# Side-chain replacements in a nanobody against methionyl-tRNA synthetase

Target, methionyl-tRNA synthetase: MSHSEVYKWFELYFPQYAGDKVETWFQNGKNSIRIRQKNHQEFIFTFNNEGNWRFETVESFMNGLRGGKK

Starting nanobody, numbered sequentially along the chain: EVQLLESGGGEVQPGGSLRLSCAASGFAVSDHVMSWYRQAPGKQREWVSTINYDGRTEYAESVKGRFTISRDNAKNTLYLQMSSLRAEDTAVYYCATYIYTVGPGVLVGRMYWGQGTLVTVKP

Folding the sequences together gives this model.
Amino acid sequence: MSHSEVYKWFELYFPQYAGDKVETWFQNGKNSIRIRQKNHQEFIFTFNNEGNWRFETVESFMNGLRGGKK
Amino acid sequence: EVQLLESGGGEVQPGGSLRLSCAASGFAVSDHVMSWYRQAPGKQREWVSTINYDGRTEYAESVKGRFTISRDNAKNTLYLQMSSLRAEDTAVYYCATYIYTVGPGVLVGRMYWGQGTLVTVKP
């Protein structure tokens, strides 16, 4: 799925974080985008065609990359 | 298994009213965020209304004041009461919920959709 399509699903599912609240967004990997809000918060949204999604802070995303360290 | 079954669609004259129903199984509607979406021919699916598990309701600006979302917890059914219908309300209407888990700084979930019910407002 293209990153533009992932963003359209983000807008549909989380309208309270989209639209005028978004400063910019960009690619974060396969089926994943990073969203920068005007208040300087950043989130990662990952979505696939099967309707499974993940919406998280950048801190949570980075912790997941560390493989569940104690 | 989660299932959502919409009904109540049909043809109606401008200014008319219609009530859509969504029978849910596999979960309790009182415990989840329930939403209506619609998709007009050749257009993207758009959000219409949401009822939260605490009963708060929200509406798209285009339907505010004309549509009412509600639920009957005993029947496990979501409703959309539509009134003052206009030609631009013609669409397939979908009932939806998402089921998610909460972790530290993260929500992980899946969206579930019904098959849709067609509403046609005649010119």
């Amino acid at each position: 799925m293209s990153h533009s399509e992932v963003y359209k699903w983000f807008e549909l599912y989380f309208p309270q974080y989209a639209g005028d609240k978004v400063e910019t967004w960009f690619q974060n990997g396969k089926n994943s985008i990073r969203i920068r809000q005007k208040n300087h918060q950043e989130f990662i949204f990952t979505f696939n065609n099967e309707g499974n999604w993940r919406f998280e802070t950048v801190e949570s995303f980075m912790n997941g990359l560390r493989g569940g360290k104690k | 298994e989660v299932q959502l079954l919409e009904s109540g669609g049909g043809e109606v004259q401008p200014g008319g009213s219609l009530r859509l129903s969504c029978a849910a199984s596999g979960f309790a509607v009182s415990d989840h965020v329930m939403s209506w979406y619609r998709q007009a021919p050749g257009k993207q699916r758009e959000w219409v209304s949401t009822i939260n598990y605490d009963g708060r309701t929200e509406y798209a600006e285009s339907v505010k004041g004309r549509f009412t979302i509600s639920r009957d917890n005993a029947k496990n059914t979501l409703y959309l009461q539509m009134s003052s219908l206009r030609a631009e309300d013609t669409a397939v209407y979908y009932c939806a919920t998402y089921i998610y888990t909460v972790g530290p700084g993260v929500l992980v979930g899946r969206m579930y959709w019904g098959q849709g019910t067609l509403v046609t407002v005649k010119p």

All structures and binding effects here were computed, not measured.

## 1. Tyr98Asn

The Tyr98Asn variant showed greatly improved predicted binding and became the incumbent, the design on which further replacements were made. In CDR3, Tyr98 had simply rested against target Trp53. Asn98 kept that contact, reached target Tyr13, and hydrogen-bonded to Trp53 and the target's Gly51 backbone, suggesting that a compact polar group suited this site. CDR1 and CDR2 also gained contacts with the target's helical region.

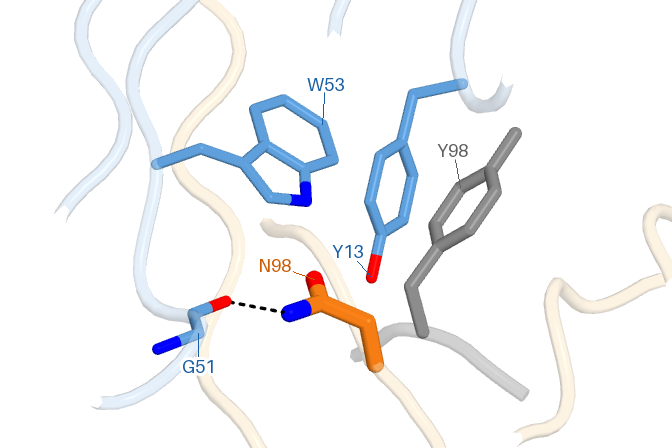
Tyr98Asn beside target Tyr13, Gly51 and Trp53, with the old side chain gray, the new one orange and target residues blue. These views use one predicted model apiece and draw its polar contacts as dashes; the text follows the consensus of the predictions, so the two can differ.

## 2. Tyr53Phe

Predicted binding by the Tyr53Phe variant trailed far behind the incumbent's. In CDR2, Tyr53 had lain against target Pro15 and hydrogen-bonded to target Gln16. Phenylalanine, lacking the hydroxyl, held no stable contact, and binder Asn52 lost its bond to the target's Leu12 backbone. In this background, the hydroxyl may have helped position the loop.

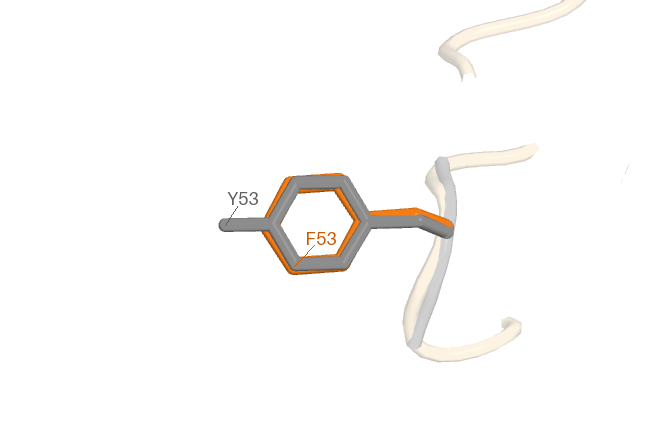
Tyr53Phe, with the old binder superimposed on the new pose.

## 3. Thr50Leu and Gly105Asp

The Thr50Leu/Gly105Asp variant was expected to bind much more weakly than the incumbent. CDR2 residue 50 still touched target Leu12, and CDR3 residue 105 retained its backbone hydrogen bond with target Thr57, so the contacts left the decline unexplained.

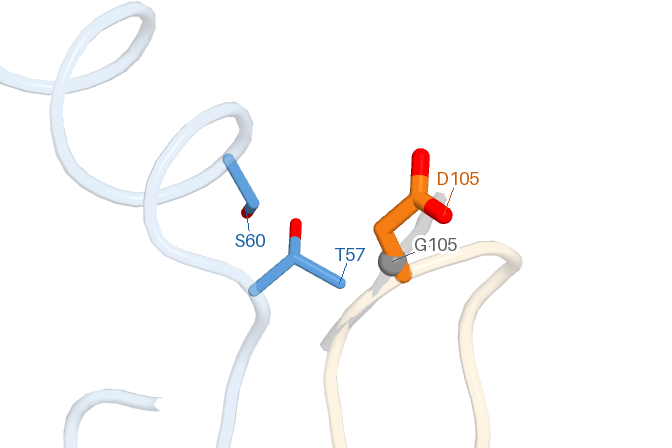
Gly105Asp near target Thr57 and Ser60.

## 4. Val108Tyr and Gly109Val

Val108Tyr and Gly109Val were evaluated together, giving a far looser predicted binder than the incumbent. In CDR3, Val108 had leaned on target Arg54 while Gly109 bonded backbone to backbone with target Trp53. The variant could not be placed reliably on the target, so crowding along this strand was only a possible cause.

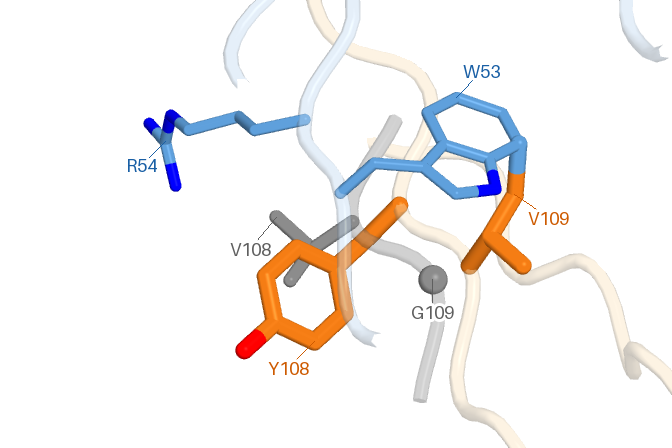
Val108Tyr and Gly109Val with target Trp53 and Arg54.

## 5. Asn98Phe and Arg110Thr

The Asn98Phe/Arg110Thr variant showed sharply reduced binding in the model. Phe98 still met target Tyr13 and Trp53, but its ring could not supply the amide's hydrogen bonds. CDR3 residue 110 only grazed target Asn52 before and after, making those lost bonds the likelier explanation, though neither replacement was isolated.

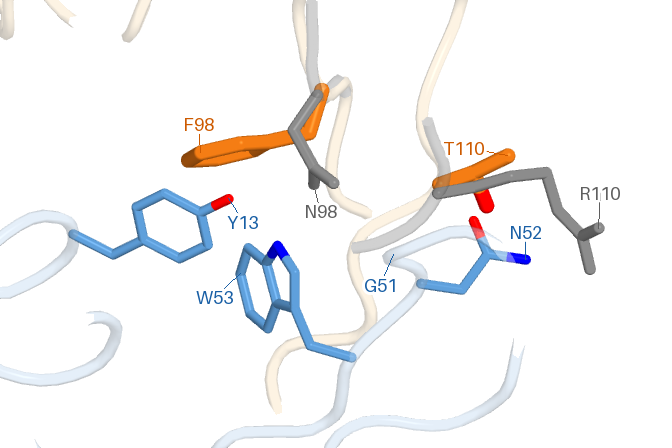
Asn98Phe and Arg110Thr among target Tyr13, Gly51, Asn52 and Trp53.

## 6. Tyr100Gly and Arg110Tyr

Computed binding by the Tyr100Gly/Arg110Tyr variant fell short of the incumbent's. Glycine removed the CDR3 side chain that had rested on target Trp53, while Tyr110 remained as marginal to target Asn52 as arginine had been. The missing packing plausibly contributed.

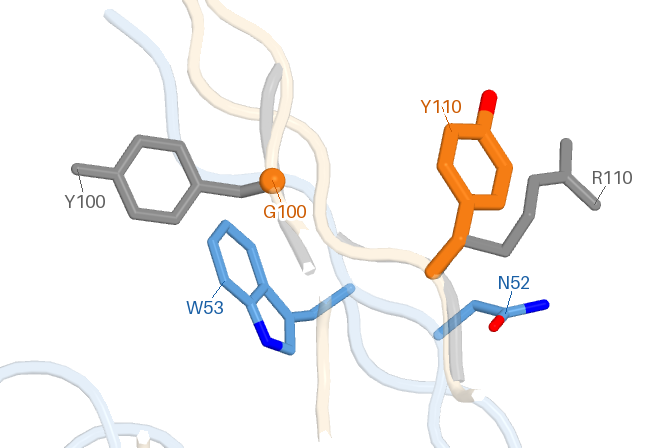
Tyr100Gly and Arg110Tyr beside target Asn52 and Trp53.

## 7. Val106Leu and Gly109Trp

The Val106Leu/Gly109Trp variant was predicted to bind far more weakly than the incumbent. In CDR3, Val106 had contacted target Arg54 and Glu56, and Gly109 had paired with the target's Trp53 backbone. No dependable binding arrangement emerged. A bulky indole might not have fitted where glycine sat, but that remained conjecture.

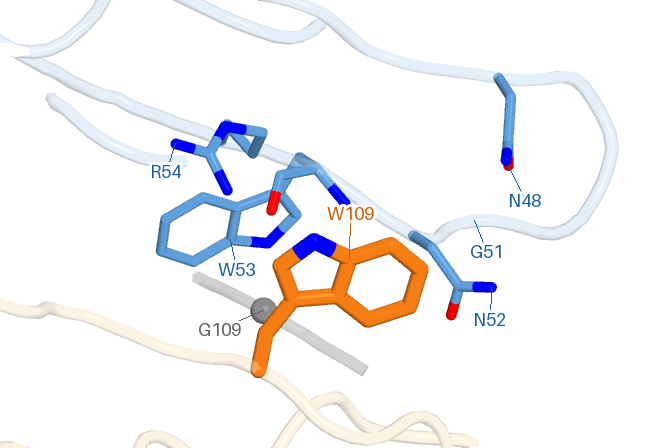
Gly109Trp, with the variant overlaid on the earlier design's pose, near target Gly51, Asn52, Trp53 and Arg54.

## 8. Asn98Leu

Asn98Leu was evaluated alone and yielded a much looser predicted binder than the incumbent. Leucine preserved packing against target Tyr13 and Trp53 but made no hydrogen bonds there. Binder Tyr53 also lost contact with target Pro15, and binder Met111 lost its backbone bond to target Asn52. Because leucine roughly matches asparagine in shape, this comparison pointed to polarity as asparagine's advantage.

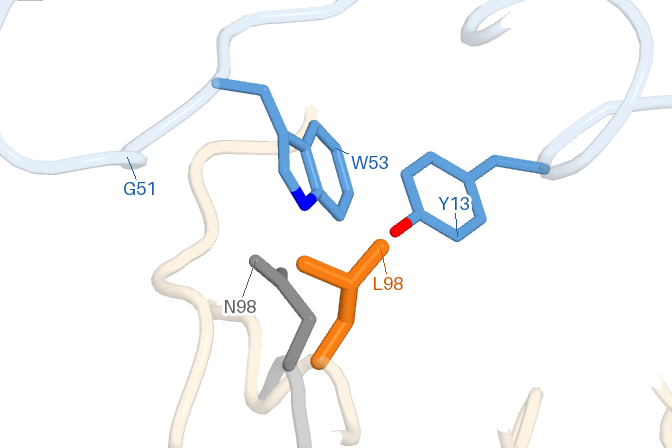
Asn98Leu with target Tyr13, Gly51 and Trp53.

## 9. Asp54Val and Val108Ile

The Asp54Val/Val108Ile variant showed improved predicted binding and became the incumbent. In CDR2, Asp54 had scarcely reached target Pro15, whereas Val54 settled against its nonpolar ring. Ile108 maintained valine's contact with target Arg54, and binder Arg56 gained one with target Leu12. Better hydrophobic packing was a reasonable explanation, although the two contributions could not be separated.

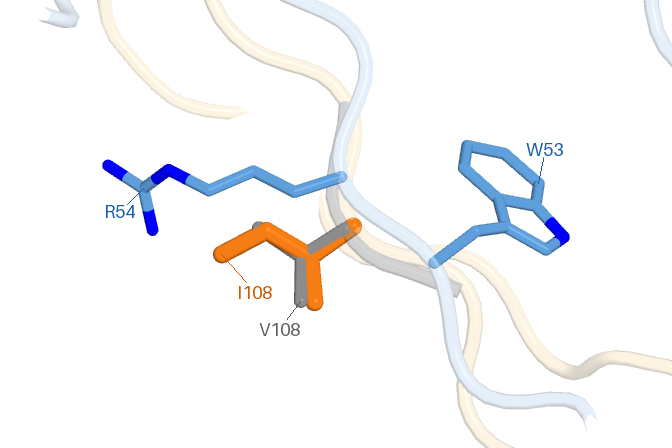
Val108Ile beside target Trp53 and Arg54.

## 10. Gly105Thr and Arg110Tyr

Modeled binding by the Gly105Thr/Arg110Tyr variant trailed that of the incumbent. Thr105 kept the backbone bond with target Thr57, residue 110 still only brushed target Asn52, and binder Leu107 added packing against target Phe55. These contacts did not account for the loss.

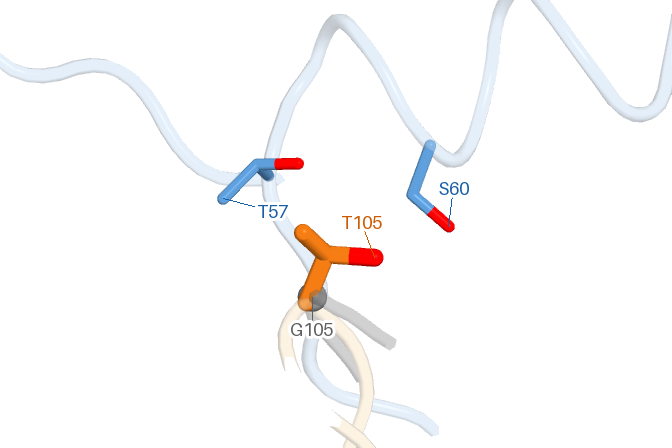
Gly105Thr near target Thr57 and Ser60.

## 11. Glu58Ile and Gly109Val

The Glu58Ile/Gly109Val variant was expected to bind much less tightly than the incumbent. In CDR2, Ile58 still touched target Leu12 but forfeited glutamate's salt bridge with target Lys8. Val109 kept its backbone bond and added packing against target Tyr13, Phe14 and Trp53, yet binder Asn98 lost its hydrogen bonds to target Tyr13, Gly51 and Trp53. Either polar loss could have outweighed the new packing.

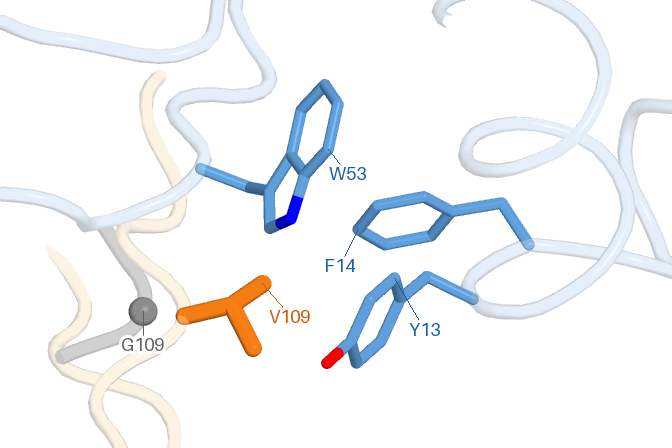
Gly109Val among target Tyr13, Phe14 and Trp53.

## 12. Tyr53Phe and Pro104Lys

Tyr53Phe and Pro104Lys together gave a binder predicted to be about as tight as the incumbent, which was retained. Phe53 lost the bond to target Gln16 but this time stayed against target Pro15. In CDR3, Lys104 hardly reached target Ser60, much like proline. The cost of removing the hydroxyl thus seemed to depend on context, perhaps on the neighboring Val54, which was absent in trial 2.

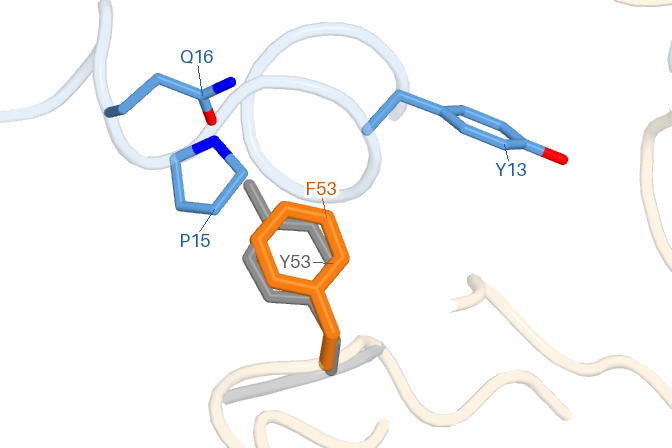
Tyr53Phe with target Tyr13, Pro15 and Gln16.

## 13. Val106Ile and Gly109Ile

The Val106Ile/Gly109Ile variant showed reduced predicted binding. Ile106 touched target Glu56 but no longer Arg54. Ile109 kept its backbone bond and nestled against target Tyr13, Phe14 and Trp53, and other packing appeared elsewhere, but binder Asn98 again lost its hydrogen bonds. This echo of trial 11 suggested that a side chain at 109 disturbed the Asn98 network.

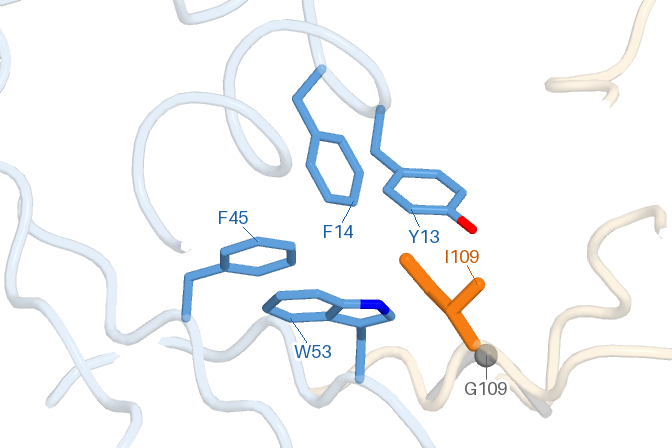
Gly109Ile among target Tyr13, Phe14, Phe45 and Trp53.

## 14. Tyr53Lys and Pro104Asn

Predicted binding by the Tyr53Lys/Pro104Asn variant lagged behind the incumbent's. Lys53 gave up tyrosine's contacts with target Pro15 and Gln16 and merely skimmed target Tyr13, while residue 104 stayed peripheral to target Ser60. Hydrogen bonds from binder Asn98 to target Tyr13 and binder Gly105 to target Thr57 also disappeared. A flexible, charged chain was probably a poor substitute for the ring, though Asn104 may have contributed.

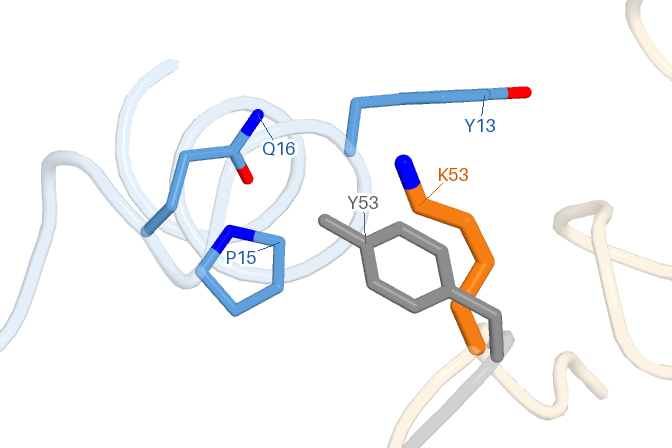
Tyr53Lys near target Tyr13, Pro15 and Gln16.

## 15. Tyr100Val and Val106Tyr

The Tyr100Val/Val106Tyr variant was expected to bind more strongly than the incumbent and took its place. Both positions kept their partners: Val100 lay against target Trp53, and Tyr106 against target Arg54 and Glu56. A broad ring may have covered those long side chains better while valine sufficed at 100, but neither replacement could be credited alone.

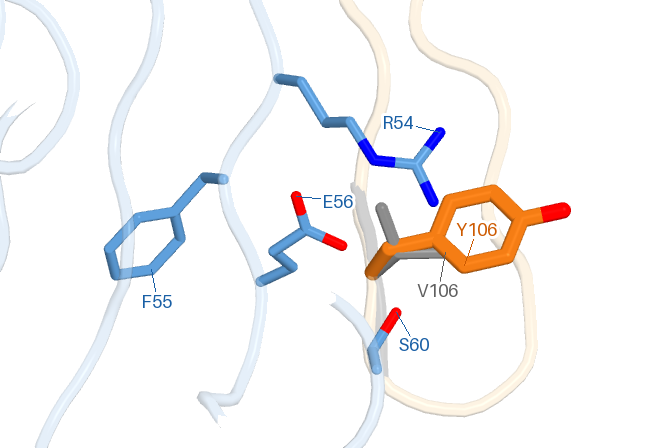
Val106Tyr beside target Arg54, Phe55, Glu56 and Ser60.

## 16. Ile108Glu

Ile108Glu produced a binder modeled as roughly equal in affinity to the incumbent, so isoleucine stayed. Glu108 preserved packing against target Arg54 and added a salt bridge to it. The cost of stripping water from the charged groups may have offset their attraction.

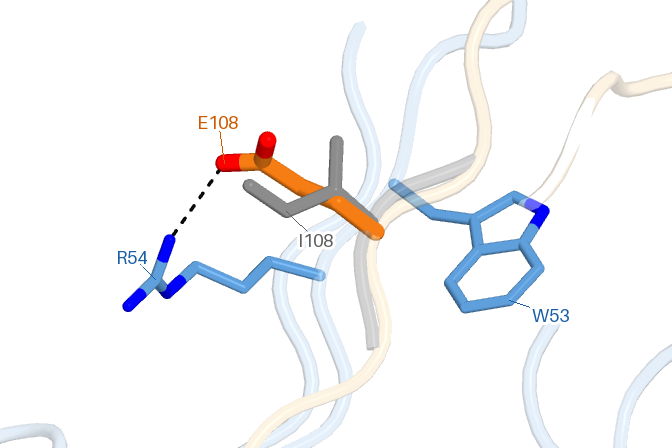
Ile108Glu with target Trp53 and Arg54.

## What the predictions favored

The best design overall came from trial 15: EVQLLESGGGEVQPGGSLRLSCAASGFAVSDHVMSWYRQAPGKQREWVSTINYVGRTEYAESVKGRFTISRDNAKNTLYLQMSSLRAEDTAVYYCATNIVTVGPGYLIGRMYWGQGTLVTVKP

It carried Asp54Val, Tyr98Asn, Tyr100Val, Val106Tyr and Val108Ile. Its interface was modeled with confidence, and its predicted binding far exceeded that of the starting nanobody.

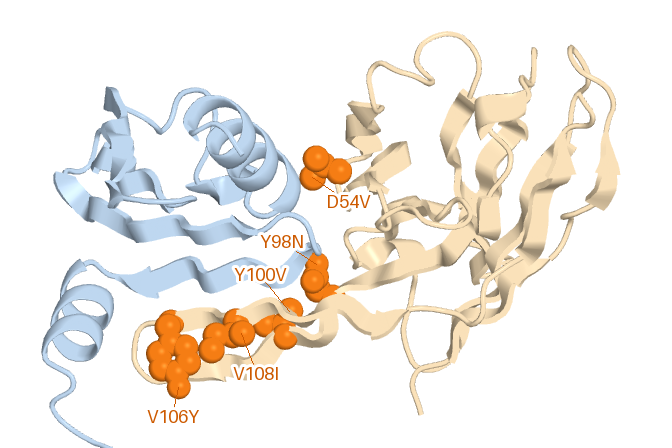
The whole final complex, with the target pale blue, the binder pale orange and side chains differing from the start as orange spheres.

The predictions favored a CDR3 that ran along the target's strand, with the backbones of binder residues 105, 107 and 109 bonded to target Thr57, Phe55 and Trp53. The clearest side-chain preference was for a small hydrogen-bonding amide at 98. Around it, the best design packed valine at 100, tyrosine at 106 and isoleucine at 108, where glutamate served about equally well. In CDR2, the favored designs set an aromatic ring at 53 and a nonpolar residue at 54 against target Pro15, with tyrosine the safer choice at 53.

The predictions disfavored leucine or aromatic residues at 98. On the less direct evidence of paired replacements, they also argued against removing the side chain at 100, placing lysine at 53, or replacing glycine at 105 or 109, even when a larger residue added contacts.